# Fitting a nanobody to a MerR family regulatory protein

Lysine and arginine pose a double problem for a binder: their tips are positively charged, but their stems are hydrocarbon. This site, on a MerR HTH family regulatory protein from Desulfosporosinus, mixes both residues with acidic and oily ones along a largely helical surface. All structures and outcomes here are computed predictions, untested by experiment.

Target: MREFDSQVMYTAGDVALLINRSRQTILAWDALSDFWEQEHGVRFTPKPVRDNGQRLYSKTQVREIKKFVDSKKSGIMAKAKREMEEKKKGKMSKENKQNWALDRK

Starting nanobody: EVQLLESGGGLVQPGGSLRLSCAASGRISSGTDFAWFRQAPGKERELVSEIEGSGSTYYADSVKGRFTISRDNSKNTLYLQMNSLKPEDTAVYYCNAFDIVGLTLYDYWGQGTLVTVSS

Here is the predicted structure of the unmutated complex.
Amino acid sequence: MREFDSQVMYTAGDVALLINRSRQTILAWDALSDFWEQEHGVRFTPKPVRDNGQRLYSKTQVREIKKFVDSKKSGIMAKAKREMEEKKKGKMSKENKQNWALDRK
Amino acid sequence: EVQLLESGGGLVQPGGSLRLSCAASGRISSGTDFAWFRQAPGKERELVSEIEGSGSTYYADSVKGRFTISRDNSKNTLYLQMNSLKPEDTAVYYCNAFDIVGLTLYDYWGQGTLVTVSS
Repeated sequence: MREFDSQVMYTAGDVALLINRSRQTILAWDALSDFWEQEHGVRFTPKPVRDNGQRLYSKTQVREIKKFVDSKKSGIMAKAKREMEEKKKGKMSKENKQNWALDRK
Repeated sequence: EVQLLESGGGLVQPGGSLRLSCAASGRISSGTDFAWFRQAPGKERELVSEIEGSGSTYYADSVKGRFTISRDNSKNTLYLQMNSLKPEDTAVYYCNAFDIVGLTLYDYWGQGTLVTVSS
């Protein structure tokens, strides 16, 4: 828990404790939300501000995360995870092809 | 334990007005944020307006200028004045009380009150 711009802010670790999840789950939701926002224009969890590499959430954003947890959107989350993994696989394949081409000169 | 009870919903014509009330009972800290959410059929519950313990207010773009949130601390009652109502405002309206004290989260909801805006 930190103060930022005269507001009490919550780290990913704080949010994890408040909603009984792991810090890694909070980070994974943020990464998935970044991906989904880029692909479809919407997020699952609110976008935190960044301060020295730490994610900071407002009290209002913690409420939004709590609402997300209570909604249990398992189906759309599974789809989003598959899309994100498939894009990573495609990007790695392009990079491997580029490296092979460079090696051949 | 906090209990929230909404009232004031009903049927109103487009352009009309309604005032929703949310009576809160039990112990409520001064830092508690109160909010109105709404849920239209087939849609996700969405934040309409919030009044923080500090007195700061928030309004969704779709209601800004038409709706006014307020609270009466002497009666532990939250209000939503809804003016210039439109058919798209039709929804069940829910009162929410939310706070974080230390590492404990408090999140209370009312049962909802139906607002129907229709000719």

Numbering runs sequentially along each chain, without an antibody scheme. Replacements are always in the binder, and each candidate is made from and compared with the reference, the best design so far.

## CDR1 and CDR3 against the helices

The backbone of Gly31 hydrogen-bonds to target Lys59. Does G31S represent an improvement in predicted binding?

Result: No, it is neither better nor worse. Serine keeps the bond, presumably because it needs no side chain. A salt bridge also appears between binder Glu44 and target Lys73.

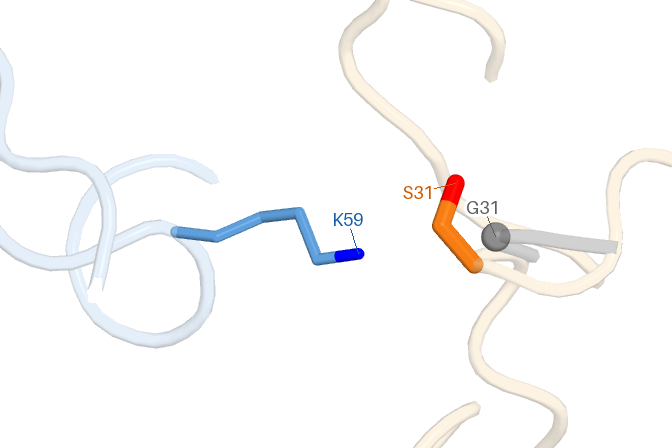
G31S beside target Lys59, with the old side chain gray, the new one orange and target residues blue. Each close-up shows one of several predicted models, with close polar atoms joined by dashes; the text follows the consensus of the predictions, so the two can differ.

Ile100 rests against target Tyr10, Leu18, Lys59 and Val62, while Val101 has no steady partner. Is I100L/V101A expected to bind worse?

Result: Yes, far worse. Leu100 meets the same residues and Ala101 meets none consistently, so the contacts do not explain the loss. Both replacements remove a β-branched side chain, which might alter the loop's shape.

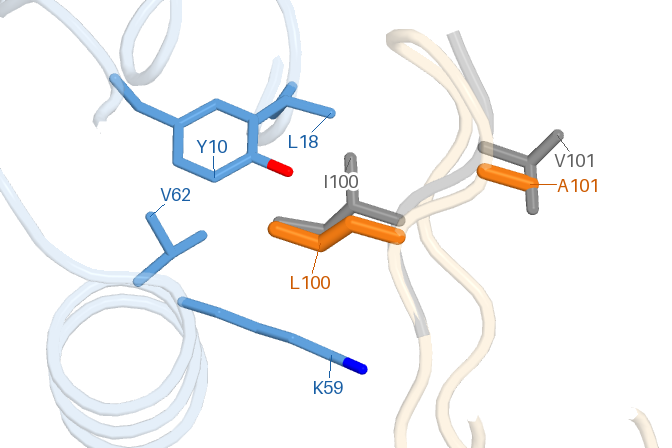
I100L/V101A with target Tyr10, Leu18, Lys59 and Val62.

Leu105 lies against target Leu18 and Lys66. Is L105P likely to strengthen binding?

Result: No, it probably weakens it. Proline keeps Leu18 but loses Lys66, and binder Phe98 leaves target Val62. Binder Leu103 gains contact with target Tyr10 and Leu18, apparently too little to offset proline's shorter reach and constrained backbone.

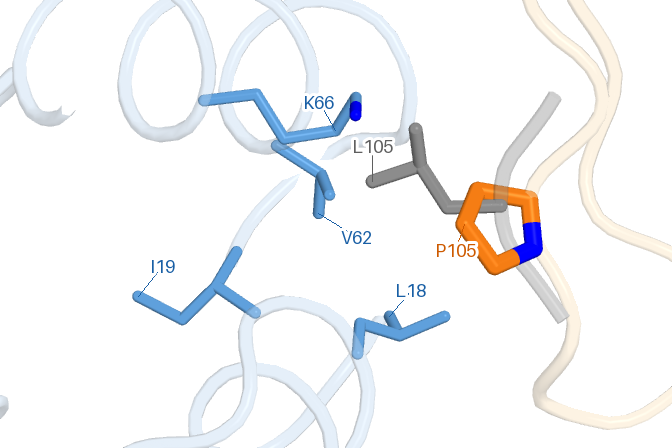
L105P with target Leu18, Ile19, Val62 and Lys66.

Thr104 only grazes target Leu18. Would T104I improve the predicted affinity?

Result: No, it holds steady. Isoleucine is just as peripheral, so its extra hydrocarbon probably buries little. Binder Leu103 settles against Leu18 and the Glu44 bridge appears, without evident benefit.

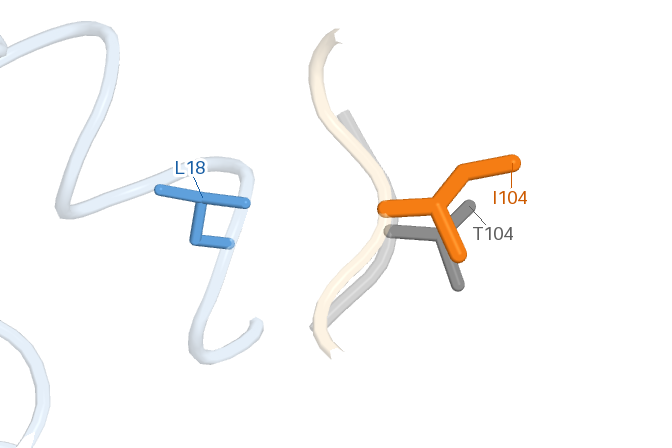
T104I near target Leu18.

## CDR2 and the charged face

Glu52 brushes target Thr60, and Tyr58 has no lasting contact. Could E52L/Y58Q give a tighter modelled hold?

Result: Yes, and it becomes the reference. Leu52 still only brushes Thr60, and Gln58 finds no steady partner. The Glu44 bridge forms, but it also formed in neutral candidates, so the contacts leave this gain unexplained.

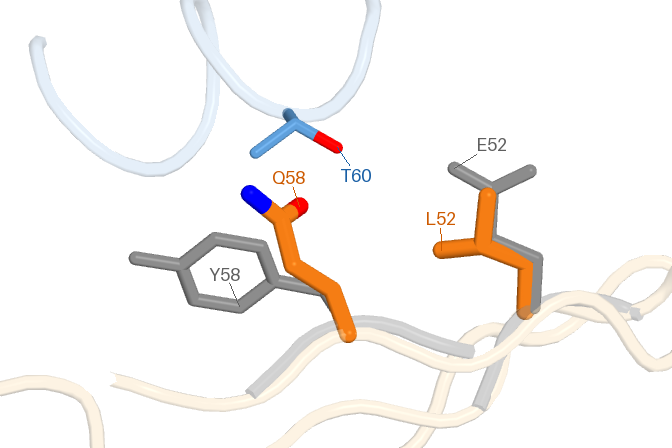
E52L/Y58Q near target Thr60.

Glu50 forms a salt bridge with target Arg63. Is E50D a computed improvement?

Result: Yes, and it is carried forward. Aspartate keeps the bridge and also packs against Arg63. Being one methylene shorter, it may let the surfaces sit closer while preserving the charge pair.

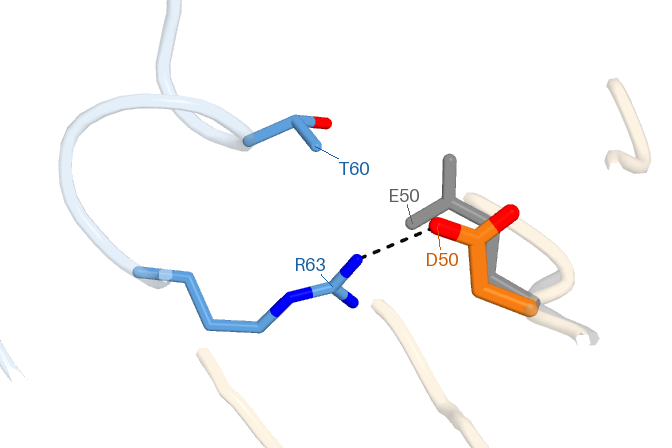
E50D with target Thr60 and Arg63.

Gln58 now skims target Thr60, Asp99 bridges to target Lys59, and Tyr106 has no steady partner. Asp107 bridges to target Lys66 but lies near target Asp70. Is Q58Y/D99E/Y106F/D107M predicted to bind worse?

Result: No, better, and this is the new reference. Tyr58 lies against target Met1 and Arg2 and hydrogen-bonds to the Met1 backbone. Glu99 keeps its bridge, Phe106 stays uninvolved, and Met107 packs along Lys66. Binder Asp50 adds a bridge to Arg2, while binder Ile100 lets go of Lys59. Relieving repulsion from Asp70 plausibly helps, but no single replacement can be credited.

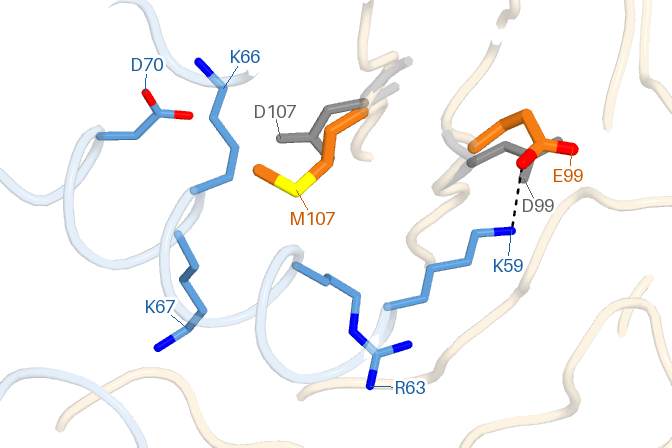
D107M and D99E with target Lys59, Arg63, Lys66, Lys67 and Asp70.

Asn96 lightly touches target Arg63, and Met107 lies along target Lys66. Is N96W/M107Q likely to strengthen binding?

Result: No, it probably weakens it greatly. Trp96 packs against Arg63, but Gln107 only skims Lys66 and Asp70. Binder Phe37 loses target Arg63 and Lys67, and the Glu44 bridge breaks, although binder Leu103 gains target Asp14 and Leu18. The bulky indole may push the framework away, or glutamine may cover the lysine stem poorly.

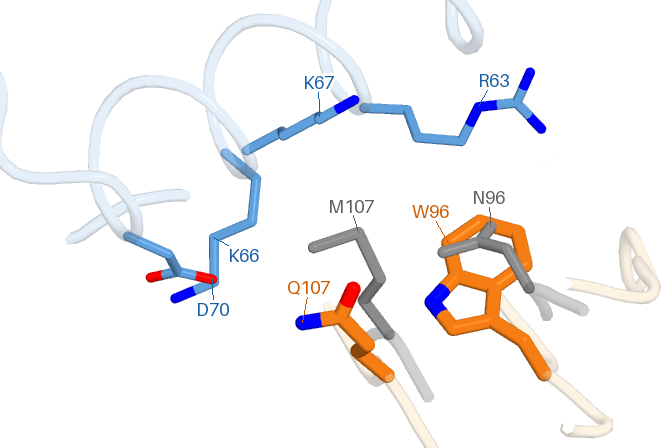
M107Q and N96W with target Arg63, Lys66, Lys67 and Asp70.

## The target's N-terminus and the Leu18 patch

Tyr58 engages target Met1 and Arg2, and Leu105 spans target Leu18 and Lys66. Would Y58S/L105I raise the computed affinity?

Result: No, it stays level, and the reference stands. Ile105 keeps both partners, as might be expected of a similarly sized aliphatic residue. Ser58 disengages, binder Ser56 loses its bonds to Arg2, and binder Leu52 leaves target Gln7, suggesting that these contacts contribute little.

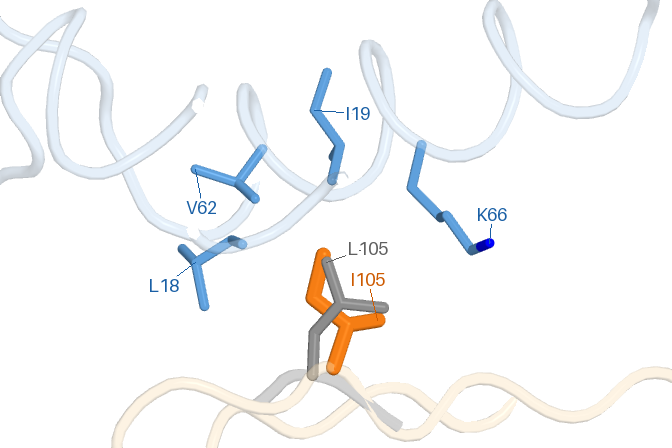
L105I with target Leu18, Ile19, Val62 and Lys66.

Asp33 bridges to target Lys59, and Leu52 touches target Arg2, Gln7 and Thr60. Tyr58 and Leu105 sit as before. Could D33Y/L52Q/Y58I/L105Y tighten the predicted hold?

Result: No, it is far looser, and no reliable binding arrangement emerges. Losing an acid beside Lys59 or crowding position 105 could matter, but the causes cannot be separated.

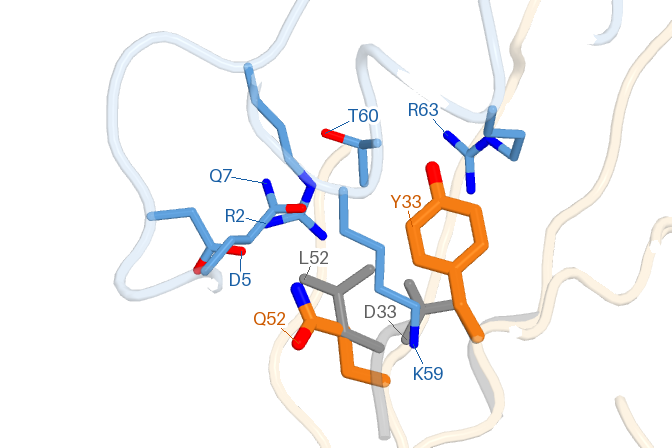
L52Q and D33Y, laid onto the reference's pose, with target Arg2, Asp5, Gln7, Lys59, Thr60 and Arg63.

Asp50 bridges to target Arg2 and Arg63, and Leu103 grazes target Leu17 and Leu18. Tyr58 covers the target's N-terminus, and Met107 its Lys66. Does D50E/Y58N/L103R/M107D improve modelled binding?

Result: No, it is a regression. Glu50 bridges only to Arg63, Asn58 disengages, and Arg103 merely brushes Leu18. Asp107 regains the Lys66 bridge along with its closeness to target Asp70. Reversing the earlier replacements at 50 and 107 may account for the decline.

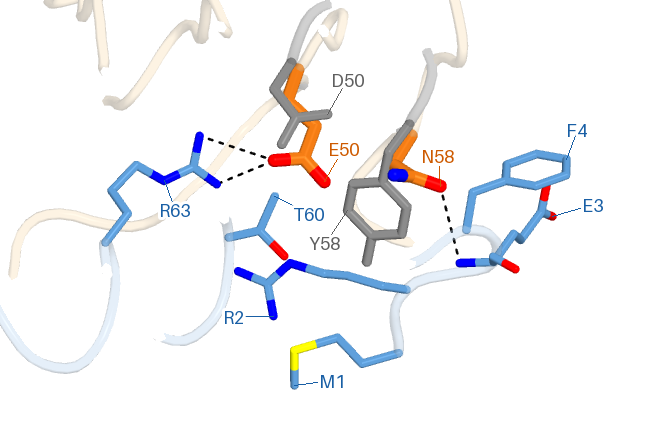
D50E and Y58N with target Met1, Arg2, Glu3, Phe4, Thr60 and Arg63.

Ser56 hydrogen-bonds to target Arg2 and Asp5, while Leu52 and Tyr58 also lean on Arg2. Asn96 skims target Arg63. Is L52K/S56A/Y58L/N96G expected to bind worse?

Result: Yes, much worse, with no dependable placement on the target. Lysine would bring a positive charge near Arg2, and glycine could loosen the base of CDR3, though neither is tested alone.

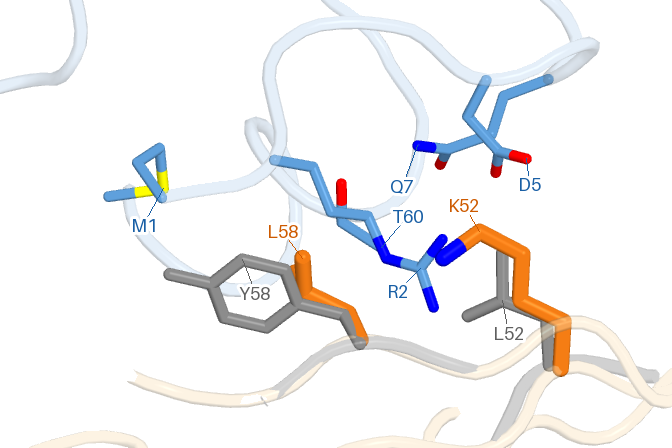
L52K and Y58L, laid onto the reference's pose, with target Met1, Arg2, Asp5, Gln7 and Thr60.

Ile100 now touches target Tyr10, Leu18 and Val62, and Gly102 grazes Leu18. Is I100L/G102I likely to strengthen binding?

Result: No, it probably weakens it. Leu100 keeps those partners and adds target Lys59, Ile102 finds none, and binder Ser56 loses target Arg2. Leu100 has now appeared in two weaker candidates, hinting that isoleucine fits better, but losing a flexible glycine could also be responsible.

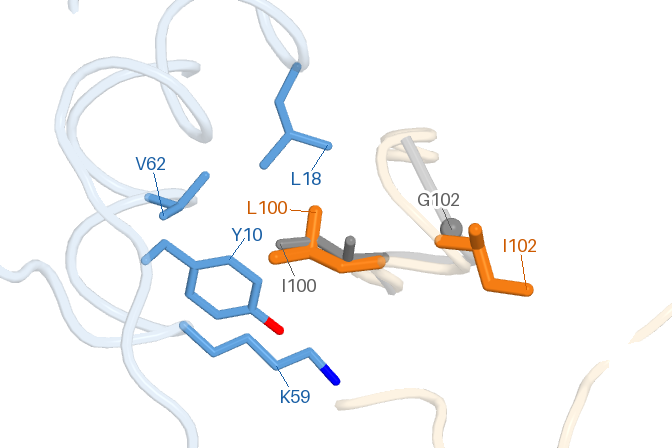
I100L/G102I with target Tyr10, Leu18, Lys59 and Val62.

Tyr58 rests on target Met1 and Arg2 and bonds to the Met1 backbone. Would Y58H improve the predicted affinity?

Result: No, it is about the same. Histidine makes no steady contact, binder Asp50 and Leu52 both release Arg2, and Leu52 leaves target Gln7. This single replacement suggests that tyrosine was not the main source of the earlier gain.

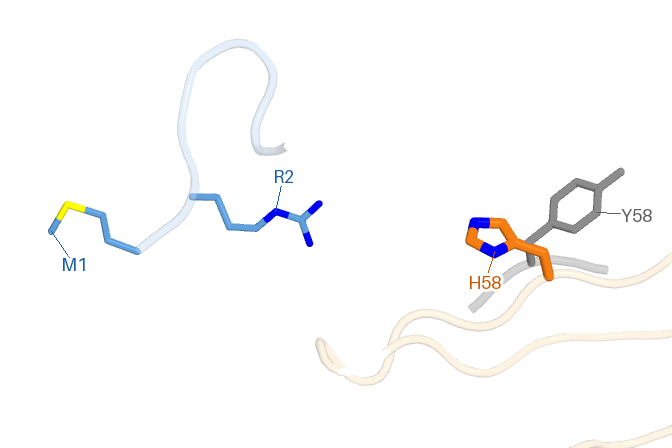
Y58H near target Met1 and Arg2.

Ser56 hydrogen-bonds to target Arg2 and Asp5. Could S56G give a tighter computed hold?

Result: No, the hold stays similar. Those bonds vanish, as do binder Tyr58's bond to target Met1 and binder Leu52's contacts with Arg2 and Gln7. Bonds to an exposed chain end may offer little over bonds to water.

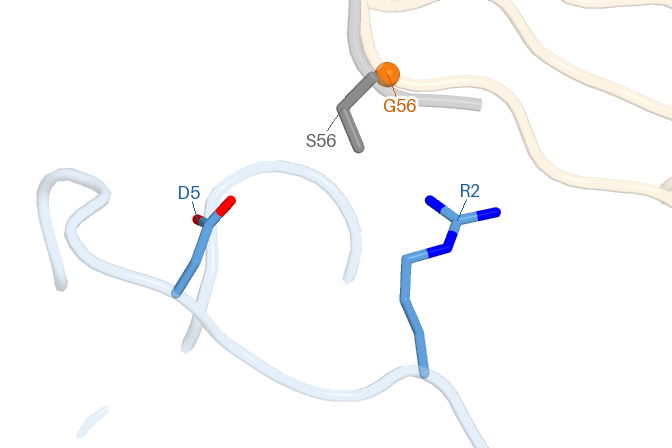
S56G near target Arg2 and Asp5.

## The center and rim of CDR3

Phe98 nestles against target Lys59, Val62 and Arg63, and the Gly31 backbone bonds to Lys59. Leu103 grazes target Leu17 and Leu18, while Leu105 spans Leu18 and Lys66. Is G31D/F98Y/L103F/L105Y a predicted improvement?

Result: No, it is a large regression, and the binder finds no convincing position. Larger aromatic side chains may overcrowd the interface. L105Y also featured in an earlier candidate that could not be placed, making it a suspect without isolating it.

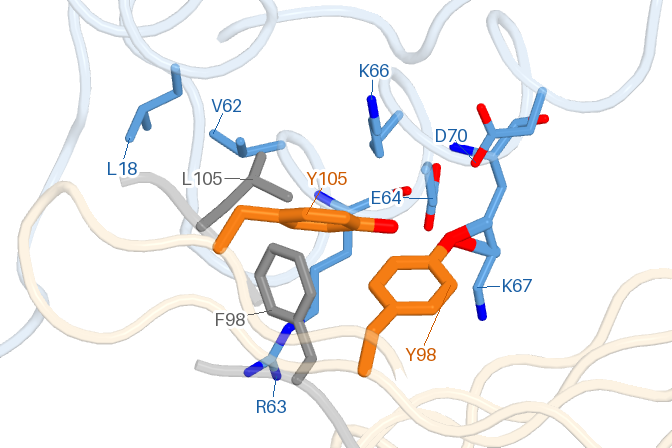
F98Y and L105Y with target Leu18, Val62, Arg63, Glu64, Lys66, Lys67 and Asp70.

Thr104 sits at the fringe of target Leu18. Is T104W expected to bind worse?

Result: No, about equally. Tryptophan makes only glancing contact, as isoleucine did, so this side chain probably faces mostly solvent.

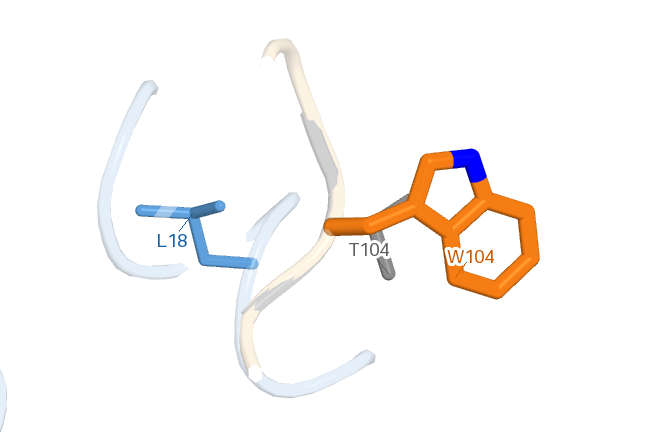
T104W near target Leu18.

Ser56 bonds to target Arg2 and Asp5, Leu103 and Thr104 skim target Leu18, and Met107 covers target Lys66. Is S56T/L103R/T104I/M107D likely to strengthen binding?

Result: No, it probably weakens it severely. Thr56 disengages, Arg103 and Ile104 stay peripheral, and Asp107 bridges to Lys66 close to target Asp70. Binder Phe37 loses target Arg63, and binder Arg45 loses its packing against target Lys67. Repulsion from Asp70 is a plausible cause, but both candidates restoring Asp107 also carry Arg103, which could share the blame.

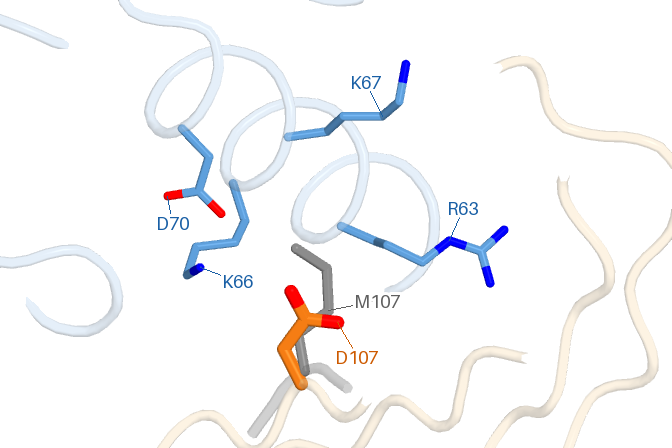
M107D with target Arg63, Lys66, Lys67 and Asp70.

## What the target wants

The best design carries E50D/E52L/D99E/Y106F/D107M, with position 58 back at its original tyrosine. It has a confidently modelled interface and is predicted to bind far better than the starting nanobody.

Final nanobody: EVQLLESGGGLVQPGGSLRLSCAASGRISSGTDFAWFRQAPGKERELVSDILGSGSTYYADSVKGRFTISRDNSKNTLYLQMNSLKPEDTAVYYCNAFEIVGLTLFMYWGQGTLVTVSS

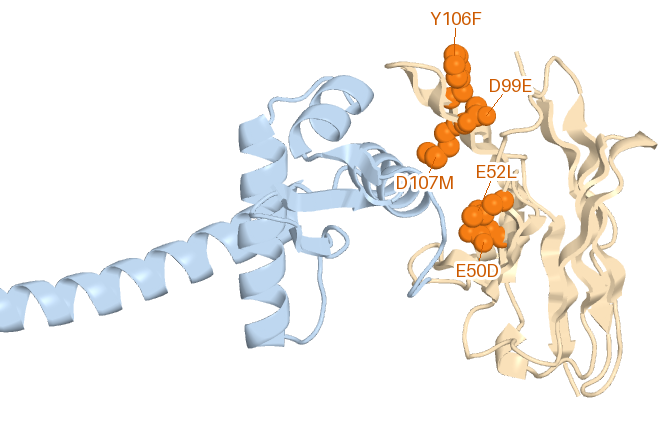
The final complex, with the target pale blue, the binder pale orange and side chains that differ from the start as orange spheres.

The predictions favor a binder that serves both the tips and the stems of the target's basic residues. Binder Asp33 and Glu99 pair with target Lys59, Asp50 with Arg63, and Glu44 with Lys73. The clearest individual preference is aspartate over glutamate at 50.

Nonpolar binder residues carry the packing. Phe98 lies against target Lys59, Val62 and Arg63, Ile100 against Tyr10, Leu18 and Val62, and leucine or isoleucine at 105 against Leu18 and Lys66. Framework Phe37, Arg45 and Trp109 cover target Lys67. Binder Leu52 and Met107 are worth keeping, although their support comes only from combined replacements.

Binder positions 31, 56, 58 and 104 tolerate the single replacements tried, and contacts with the target's N-terminus look optional. Proline at 105 is disfavored. More tentatively, the predictions argue against an acid at 107 beside target Asp70, leucine at 100, and bulky aromatics at 96 or 105.